# Point mutations in a minibinder against a bacterial thioesterase superfamily protein

The target was a bacterial thioesterase superfamily protein.

Target sequence: MSQSFVHISQVYFDELDALGVLHHTRYLIHLERAQQKFFESLLDVADFNPDRDEDIYVVVHGLESRFREPVRKPGLIAVTYWIERIRSCGVTMRFSIRDPQGGTVYCDGRRTVCKLSGETHRPTPWTDRFRRAMEATLEPLPQRQPAEALNAVH

Starting binder sequence: LEDLLNRPLNIEEVKLLLPIHATAFLAGDKDLTDRIEQAIDNFGYNTGKYEKTIIEEVDLKGNVIKTTFIVVSEEETLIFTVEKPDNN

The two are predicted to dock like this:
Amino acid sequence: MSQSFVHISQVYFDELDALGVLHHTRYLIHLERAQQKFFESLLDVADFNPDRDEDIYVVVHGLESRFREPVRKPGLIAVTYWIERIRSCGVTMRFSIRDPQGGTVYCDGRRTVCKLSGETHRPTPWTDRFRRAMEATLEPLPQRQPAEALNAVH
Amino acid sequence: LEDLLNRPLNIEEVKLLLPIHATAFLAGDKDLTDRIEQAIDNFGYNTGKYEKTIIEEVDLKGNVIKTTFIVVSEEETLIFTVEKPDNN
Repeated sequence: MSQSFVHISQVYFDELDALGVLHHTRYLIHLERAQQKFFESLLDVADFNPDRDEDIYVVVHGLESRFREPVRKPGLIAVTYWIERIRSCGVTMRFSIRDPQGGTVYCDGRRTVCKLSGETHRPTPWTDRFRRAMEATLEPLPQRQPAEALNAVH
Repeated sequence: LEDLLNRPLNIEEVKLLLPIHATAFLAGDKDLTDRIEQAIDNFGYNTGKYEKTIIEEVDLKGNVIKTTFIVVSEEETLIFTVEKPDNN
């Protein structure tokens, strides 16, 4: 059971389409922002800095999104990430997007990213520090129930 | 076409939209592509149990090269793929 990361994101009224729902392309913005925060938490940094933090230079290589229930109003959503598979130059993450109160799951799926060298723009391995931080999330948590982490499991 | 895009559809009418969607996607007609996808979503929401899965494959330059849609409804599951030709 992988450890998970939760980011609270704001859906604004202008993101709702003519049908009154959050269009699936708009979820990409929330996924991208939450991924950045997830990586920042793993790197123990406050902001991306490509001159310091080479592991933040990634591109999306694949995205699988299952839309279960539409988001029908502005307000907060909870974006949860956890690591599914680590490769030398990439990682597959699982995600879910749900009501922050733990009820409705709006969308879930997989997001695969590939790390690129800032110099060559070719795939390059994760640093040992970042790879180990990702690997540590694959270890079982101690038997404690922190209020924020265990509620992300569906 | 405009008639189909402006009213609720049944599954057979959704199937008629699939090849039109592929043509619009390959032509880069984002407005028509979005309208067709909204019509399919509206069909799904009206059937009560609606799940849509979108699988995108992206090249290292950031271009989406293949998109697969899996649409689950009570009547059947539709799977359709739009794939851009490789430029070499």

All structures here were modelled, and all effects on binding were predicted from them rather than measured.

## K52S

Our calculations indicated that K52S, in the binder's first strand, disfavored complex formation. Neither the starting binder nor this mutant could be placed reliably on the target, so there were no contacts to explain the drop. The starting sequence remained the baseline.

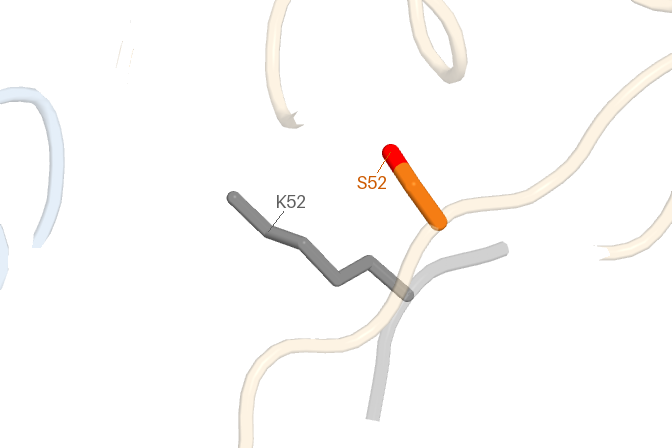
K52S with the old binder laid onto the new pose, the old side chain gray and the new one orange; target residues, blue in close-ups, were too distant to draw. Only one of the repeated predictions is pictured each time, with dashes for its possible hydrogen bonds; the discussion ignores those that don't recur across predictions.

## E57D

The sequence containing E57D was predicted to bind about as tightly as the baseline. The mutation shortened an acidic side chain in the first strand while keeping its charge. The binder's placement stayed uncertain, and Glu57 was retained.

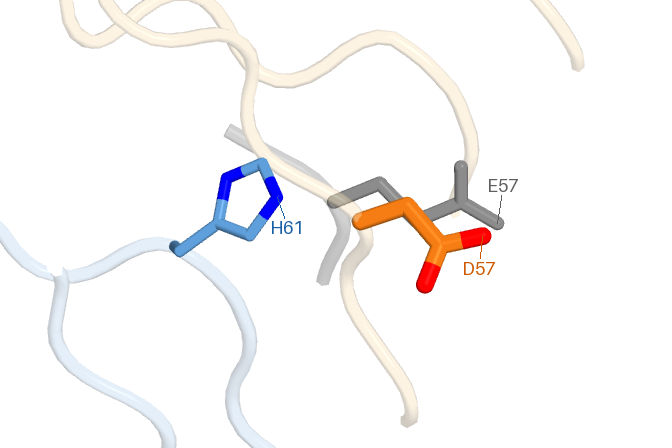
E57D beside target His61.

## V58F

Following V58F, the complex was predicted to be more stable. The binder now took up a well-defined position, with Phe58 in its first strand lying against target Val60, His61, Gly62 and Leu63 and sharing a backbone hydrogen bond with His61.

Glycine has no side chain, so target Gly62 plausibly left room for a broad ring to cover the strand and reach its hydrophobic neighbors. This mutant became the baseline.

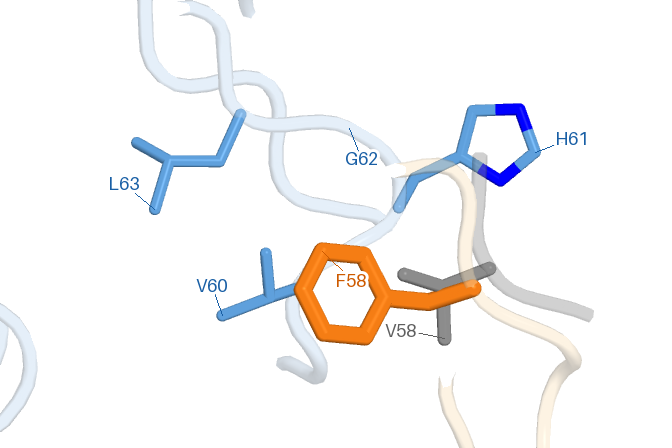
V58F with target Val60, His61, Gly62 and Leu63.

## K52V

Per the model, binding fell sharply after K52V. Binder Lys52 had made a backbone hydrogen bond with target Phe67, whereas the mutant had no dependable placement. Valine can make the same backbone bond and generally suits strands, so that contact did not explain the loss. Lys52 stayed.

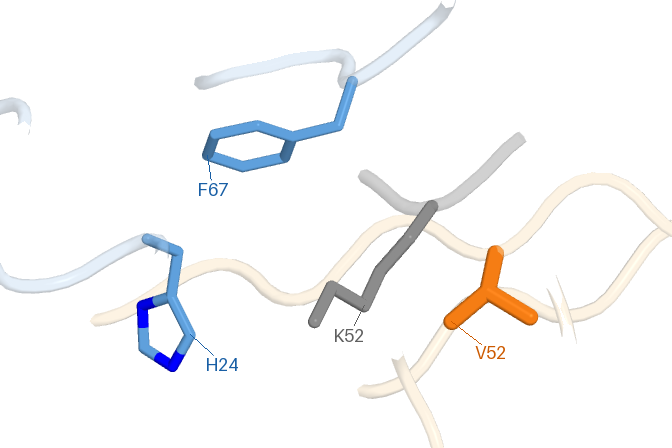
K52V overlaid on the baseline pose, with target His24 and Phe67.

## E51L

With E51L, predicted binding weakened greatly. Glu51, in the binder's first strand, had rested against target Arg66, and with leucine there the binder could no longer be positioned reliably. An acid probably suited the positively charged arginine better than a hydrocarbon did. The mutation was dropped.

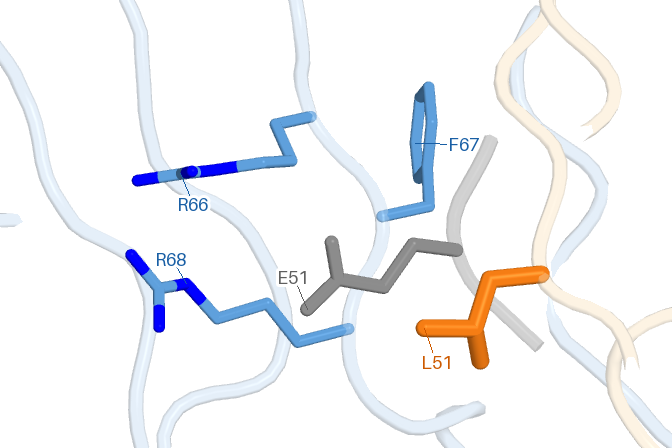
E51L overlaid on the baseline pose, with target Arg66, Phe67 and Arg68.

## Y45M

For Y45M, computed binding was essentially unchanged. Tyr45, in the binder's third helix, had touched target Val21 and Pro70. Methionine found no consistent partner, and binder Asn42 also lost its packing against target Leu19. These contacts apparently contributed little in this background, and the baseline kept Tyr45.

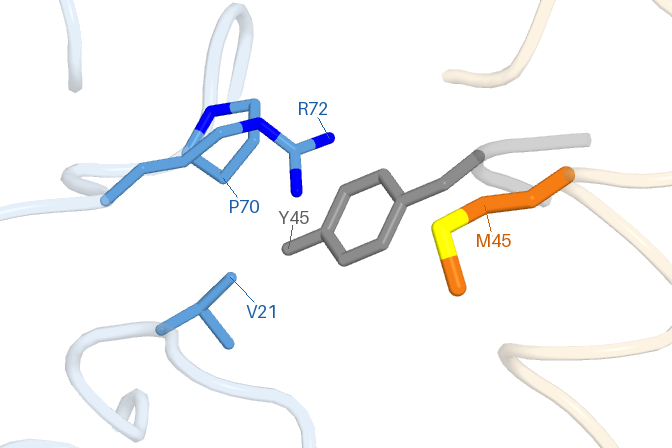
Y45M with target Val21, Pro70 and Arg72.

## T53E

Our calculations indicated that T53E was roughly neutral toward complex formation. Thr53, in the binder's first strand, had only grazed target Glu64, Ser65 and Arg66. Glutamate leaned against Arg66 but also came near the like charge of Glu64, while binder Tyr45 picked up target Leu19. The gains and the repulsion may have cancelled out. The mutation was not kept.

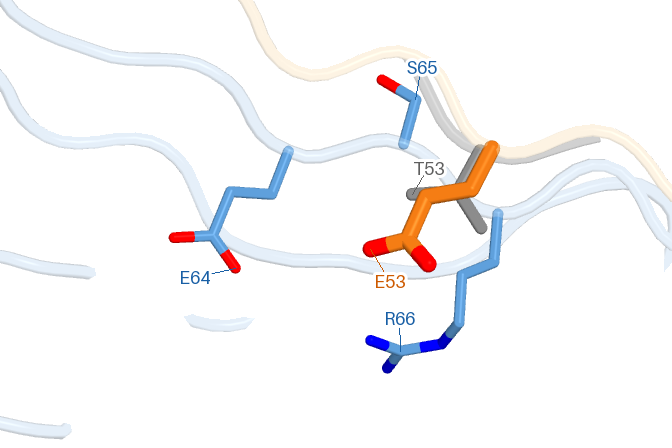
T53E with target Glu64, Ser65 and Arg66.

## L60D

The sequence containing L60D was predicted to bind more loosely. Leu60, in a binder loop, had sat against target Pro123, whereas aspartate only brushed target Val59, His61 and Leu116. A short, charged side chain was probably a poor substitute on this largely nonpolar patch, so the baseline kept its leucine.

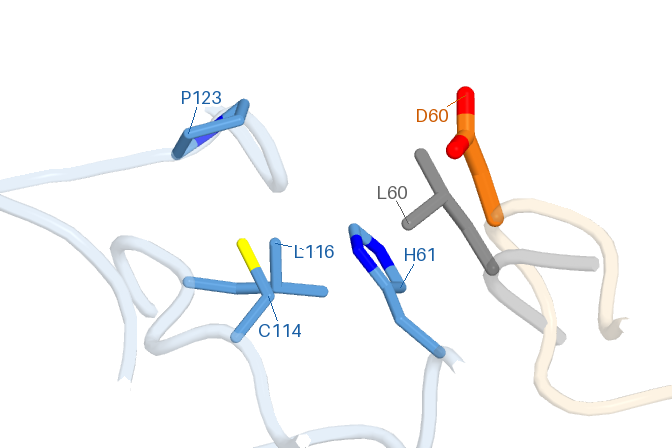
L60D with target His61, Cys114, Leu116 and Pro123.

## D59E

Following D59E, the modelled complex was much less stable. Binder Asp59 had made only glancing contact with target Val60, yet the mutant had no reliable placement. So faint a contact did not explain the result. Aspartate may have helped shape the loop between binder Phe58 and Leu60, though that remained a guess. Asp59 was retained.

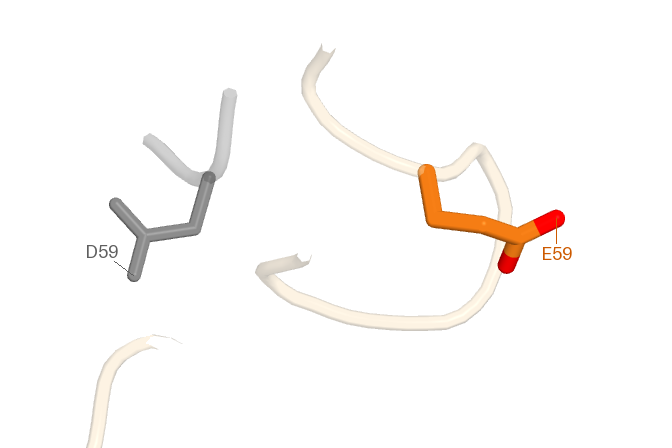
D59E overlaid on the baseline pose, with no target residue near enough to draw.

## F58T

Per the model, binding moved downward after F58T. Binder Thr58 still touched target Val60 and His61, kept the backbone pairing with His61 and added another hydrogen bond to it. However, it did not reach target Gly62 or Leu63 as the ring had. This suggested that broad coverage mattered more here than an extra polar bond, and Phe58 stayed.

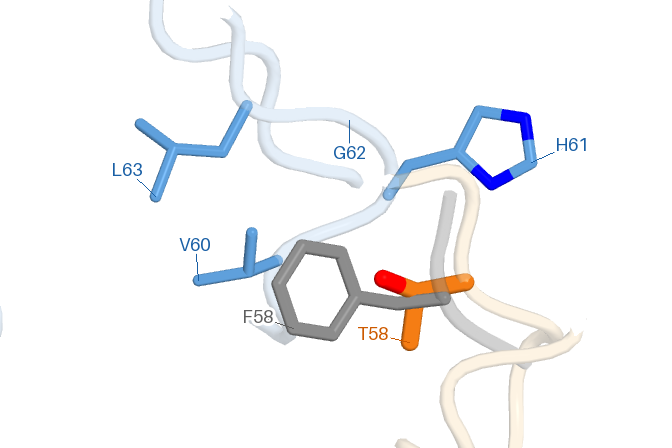
F58T with target Val60, His61, Gly62 and Leu63.

## N63D

With N63D, predicted binding held steady. Neither asparagine nor aspartate at this binder loop position made lasting contact with the target, which probably explained why the added charge mattered little. The baseline was unchanged.

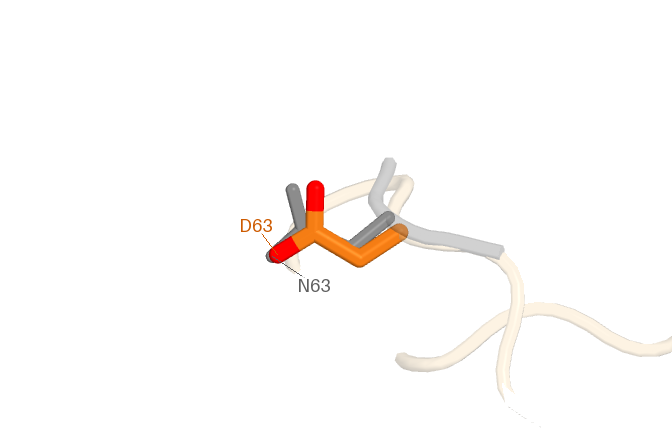
N63D, with no target residue close enough to show.

## D41I

For D41I, computed binding improved greatly over the baseline. Asp41, in the binder's third helix, had only skimmed target Leu19 and His23, while isoleucine settled against target His24 and Phe67. A nonpolar side chain likely suited those rings better than a carboxylate, which is costly to strip of water.

The rest of the helix engaged more closely too. Binder Asp34 gained contact with target Thr25, and binder Gln38 met target His23 and hydrogen-bonded to the His24 backbone, although binder Ile54 lost contact with His24. This mutant, carrying V58F and D41I, became the baseline.

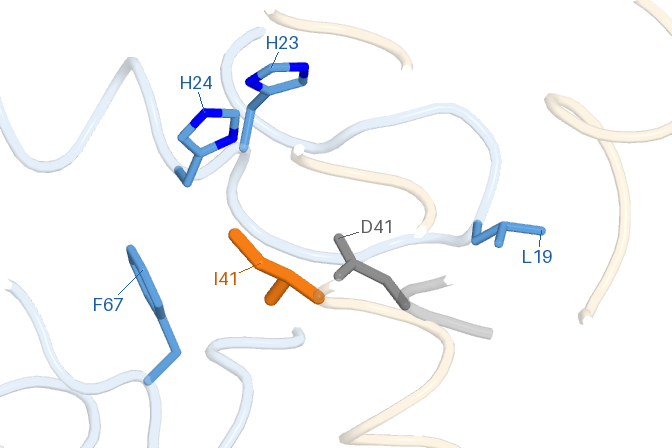
D41I with target Leu19, His23, His24 and Phe67.

## E56Q

Our calculations indicated that E56Q made little difference to complex formation. Both glutamate and glutamine at this binder strand position paired with target Leu63 through a backbone hydrogen bond, which presumably did not depend on side-chain charge. Glu56 was retained.

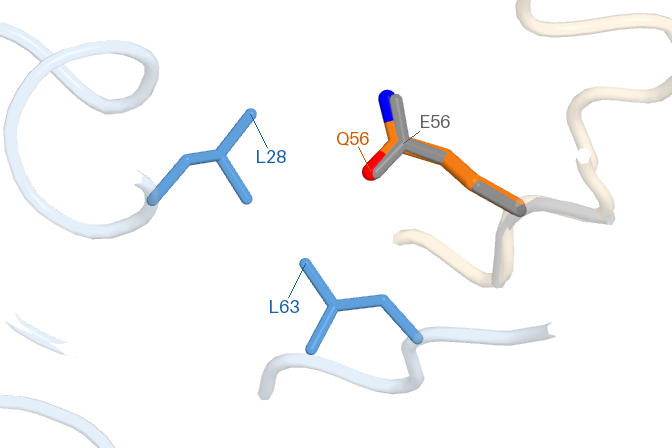
E56Q with target Leu28 and Leu63.

## K52V in the Ile41 background

The sequence containing K52V was predicted to bind more tightly than the current baseline. Binder Val52 kept the backbone pairing with target Phe67 but gave up lysine's packing and additional hydrogen bond there. Elsewhere, binder Tyr45 gained target Arg68 and lost Val21, and binder Thr53 gained target Arg66. Binder Asn42 lost its hydrogen bond to target Asp17 and its packing against Leu19.

The same mutation had been strongly unfavorable with Asp41 present. Perhaps Ile41 anchored the helix well enough for the interface to benefit from a small rearrangement, but the contacts alone did not settle this. K52V was carried into the baseline.

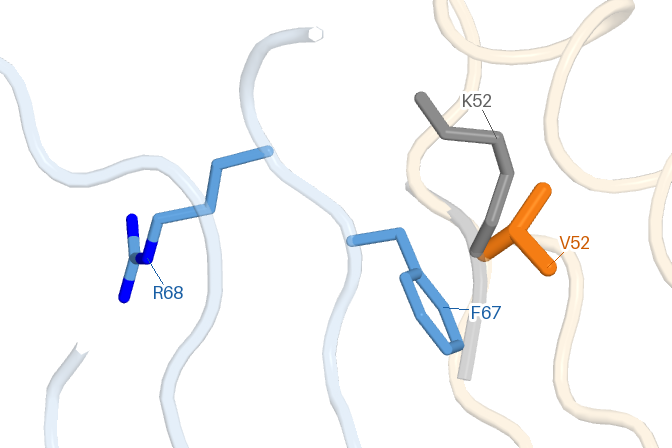
K52V with target Phe67 and Arg68.

## E13D

Following E13D, the modelled complex was about equally stable. Position 13, in the binder's second helix, had no persistent target contact with either acid, so shortening it seemed to leave the interface alone. The mutation was not adopted.

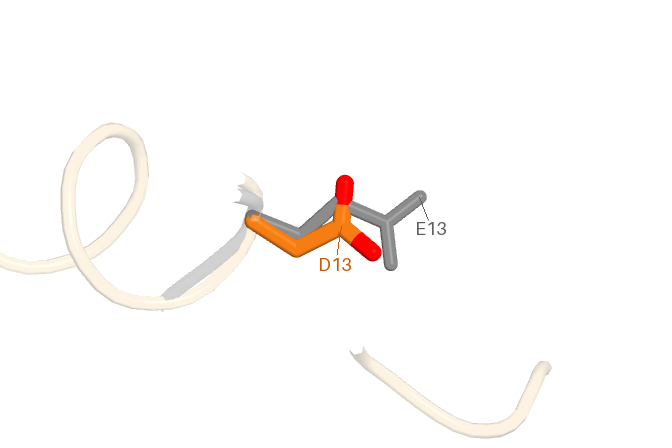
E13D, with no target residue within drawing range.

## I41Y

Per the model, binding dropped steeply after I41Y. Binder Tyr41 kept isoleucine's contacts with target His24 and Phe67, reached target Tyr27, and hydrogen-bonded to both Tyr27 and the target's Leu22 backbone. Binder Gln38 gained a hydrogen bond to target Asp17, while binder Asp34 lost target Thr25.

The added contacts did not account for the decline. The larger ring may have displaced the helix, or burying its hydroxyl may have cost more than the new bonds repaid. Ile41 stayed.

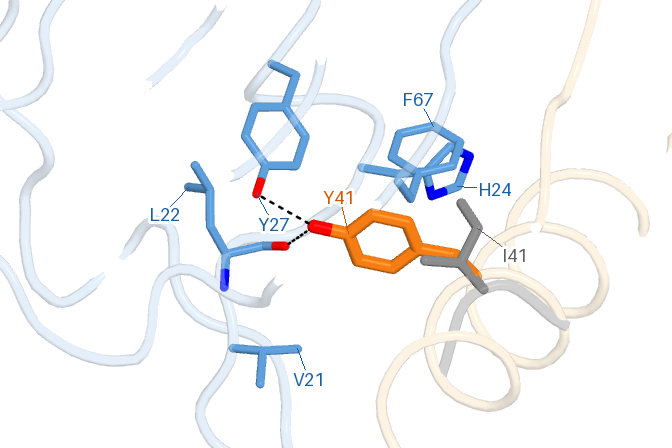
I41Y with target Val21, Leu22, His24, Tyr27 and Phe67.

## V52A

With V52A, predicted binding stayed level. Alanine preserved the binder's backbone hydrogen bond with target Phe67. Valine's branching therefore seemed unnecessary, and its earlier advantage may have come from removing lysine in this background. The baseline kept Val52.

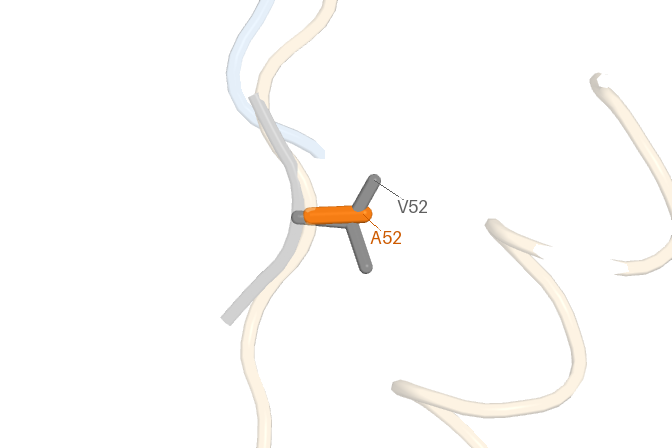
V52A, with no target residue near enough to show.

## N42E

For N42E, computed binding remained about the same. Asn42, in the binder's third helix, had lightly touched target Leu19 and Val21. The longer glutamate made fuller contact with both but brought its negative charge near target Asp17, possibly offsetting the benefit. The mutation was left out.

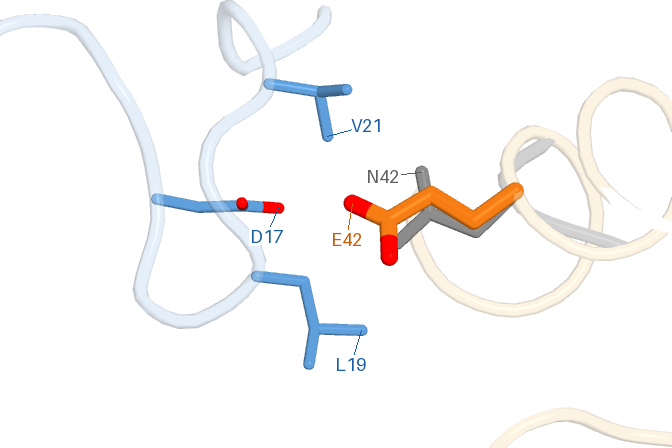
N42E with target Asp17, Leu19 and Val21.

## The final design

The best design overall combined D41I, K52V and V58F. It was predicted to bind far better than the starting sequence, and its interface was modelled with confidence.

Final binder sequence: LEDLLNRPLNIEEVKLLLPIHATAFLAGDKDLTDRIEQAIINFGYNTGKYEVTIIEEFDLKGNVIKTTFIVVSEEETLIFTVEKPDNN

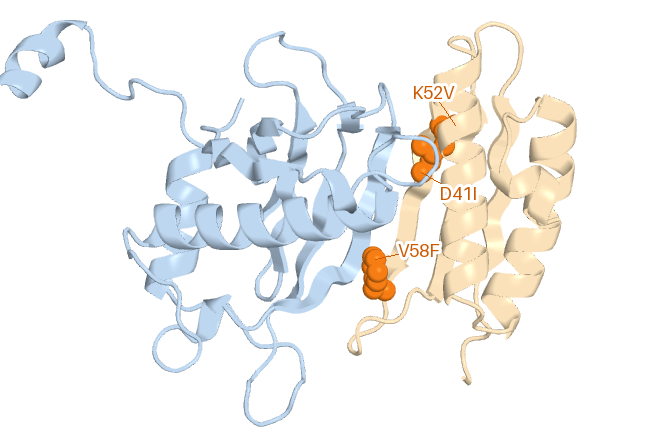
The whole final complex, with the target pale blue, the binder pale orange and the side chains that differ from the start as orange spheres.

## What the predictions favored for this target

The predictions favored a binder strand paired along the target's strand, with backbone hydrogen bonds from binder residues 52, 54, 56 and 58 to target Phe67, Ser65, Leu63 and His61, respectively. At one end, aromatic Phe58 covered target Val60 through Leu63, followed by the short acid Asp59 and by nonpolar Leu60 against target Pro123. At the other, acidic Glu51 formed a salt bridge with target Arg66. Valine or alanine served at binder position 52 once Ile41 was present.

The binder's third helix supplied the other half of the interface. Position 41 did best with a medium-sized hydrophobic side chain against target His24 and Phe67. Binder Asp34, Glu37 and Gln38 engaged the target stretch from His23 to Thr25, though none was mutated. Binder Tyr45 lay along target Phe67 through Pro70, but methionine had been tolerated there in an earlier background.

The predictions argued against aspartate or tyrosine at binder position 41, leucine at 51, valine or threonine at 58, glutamate at 59 and aspartate at 60. They also disfavored serine or valine at 52 while Asp41 remained, and offered no gain for new acids beside target Asp17 or Glu64.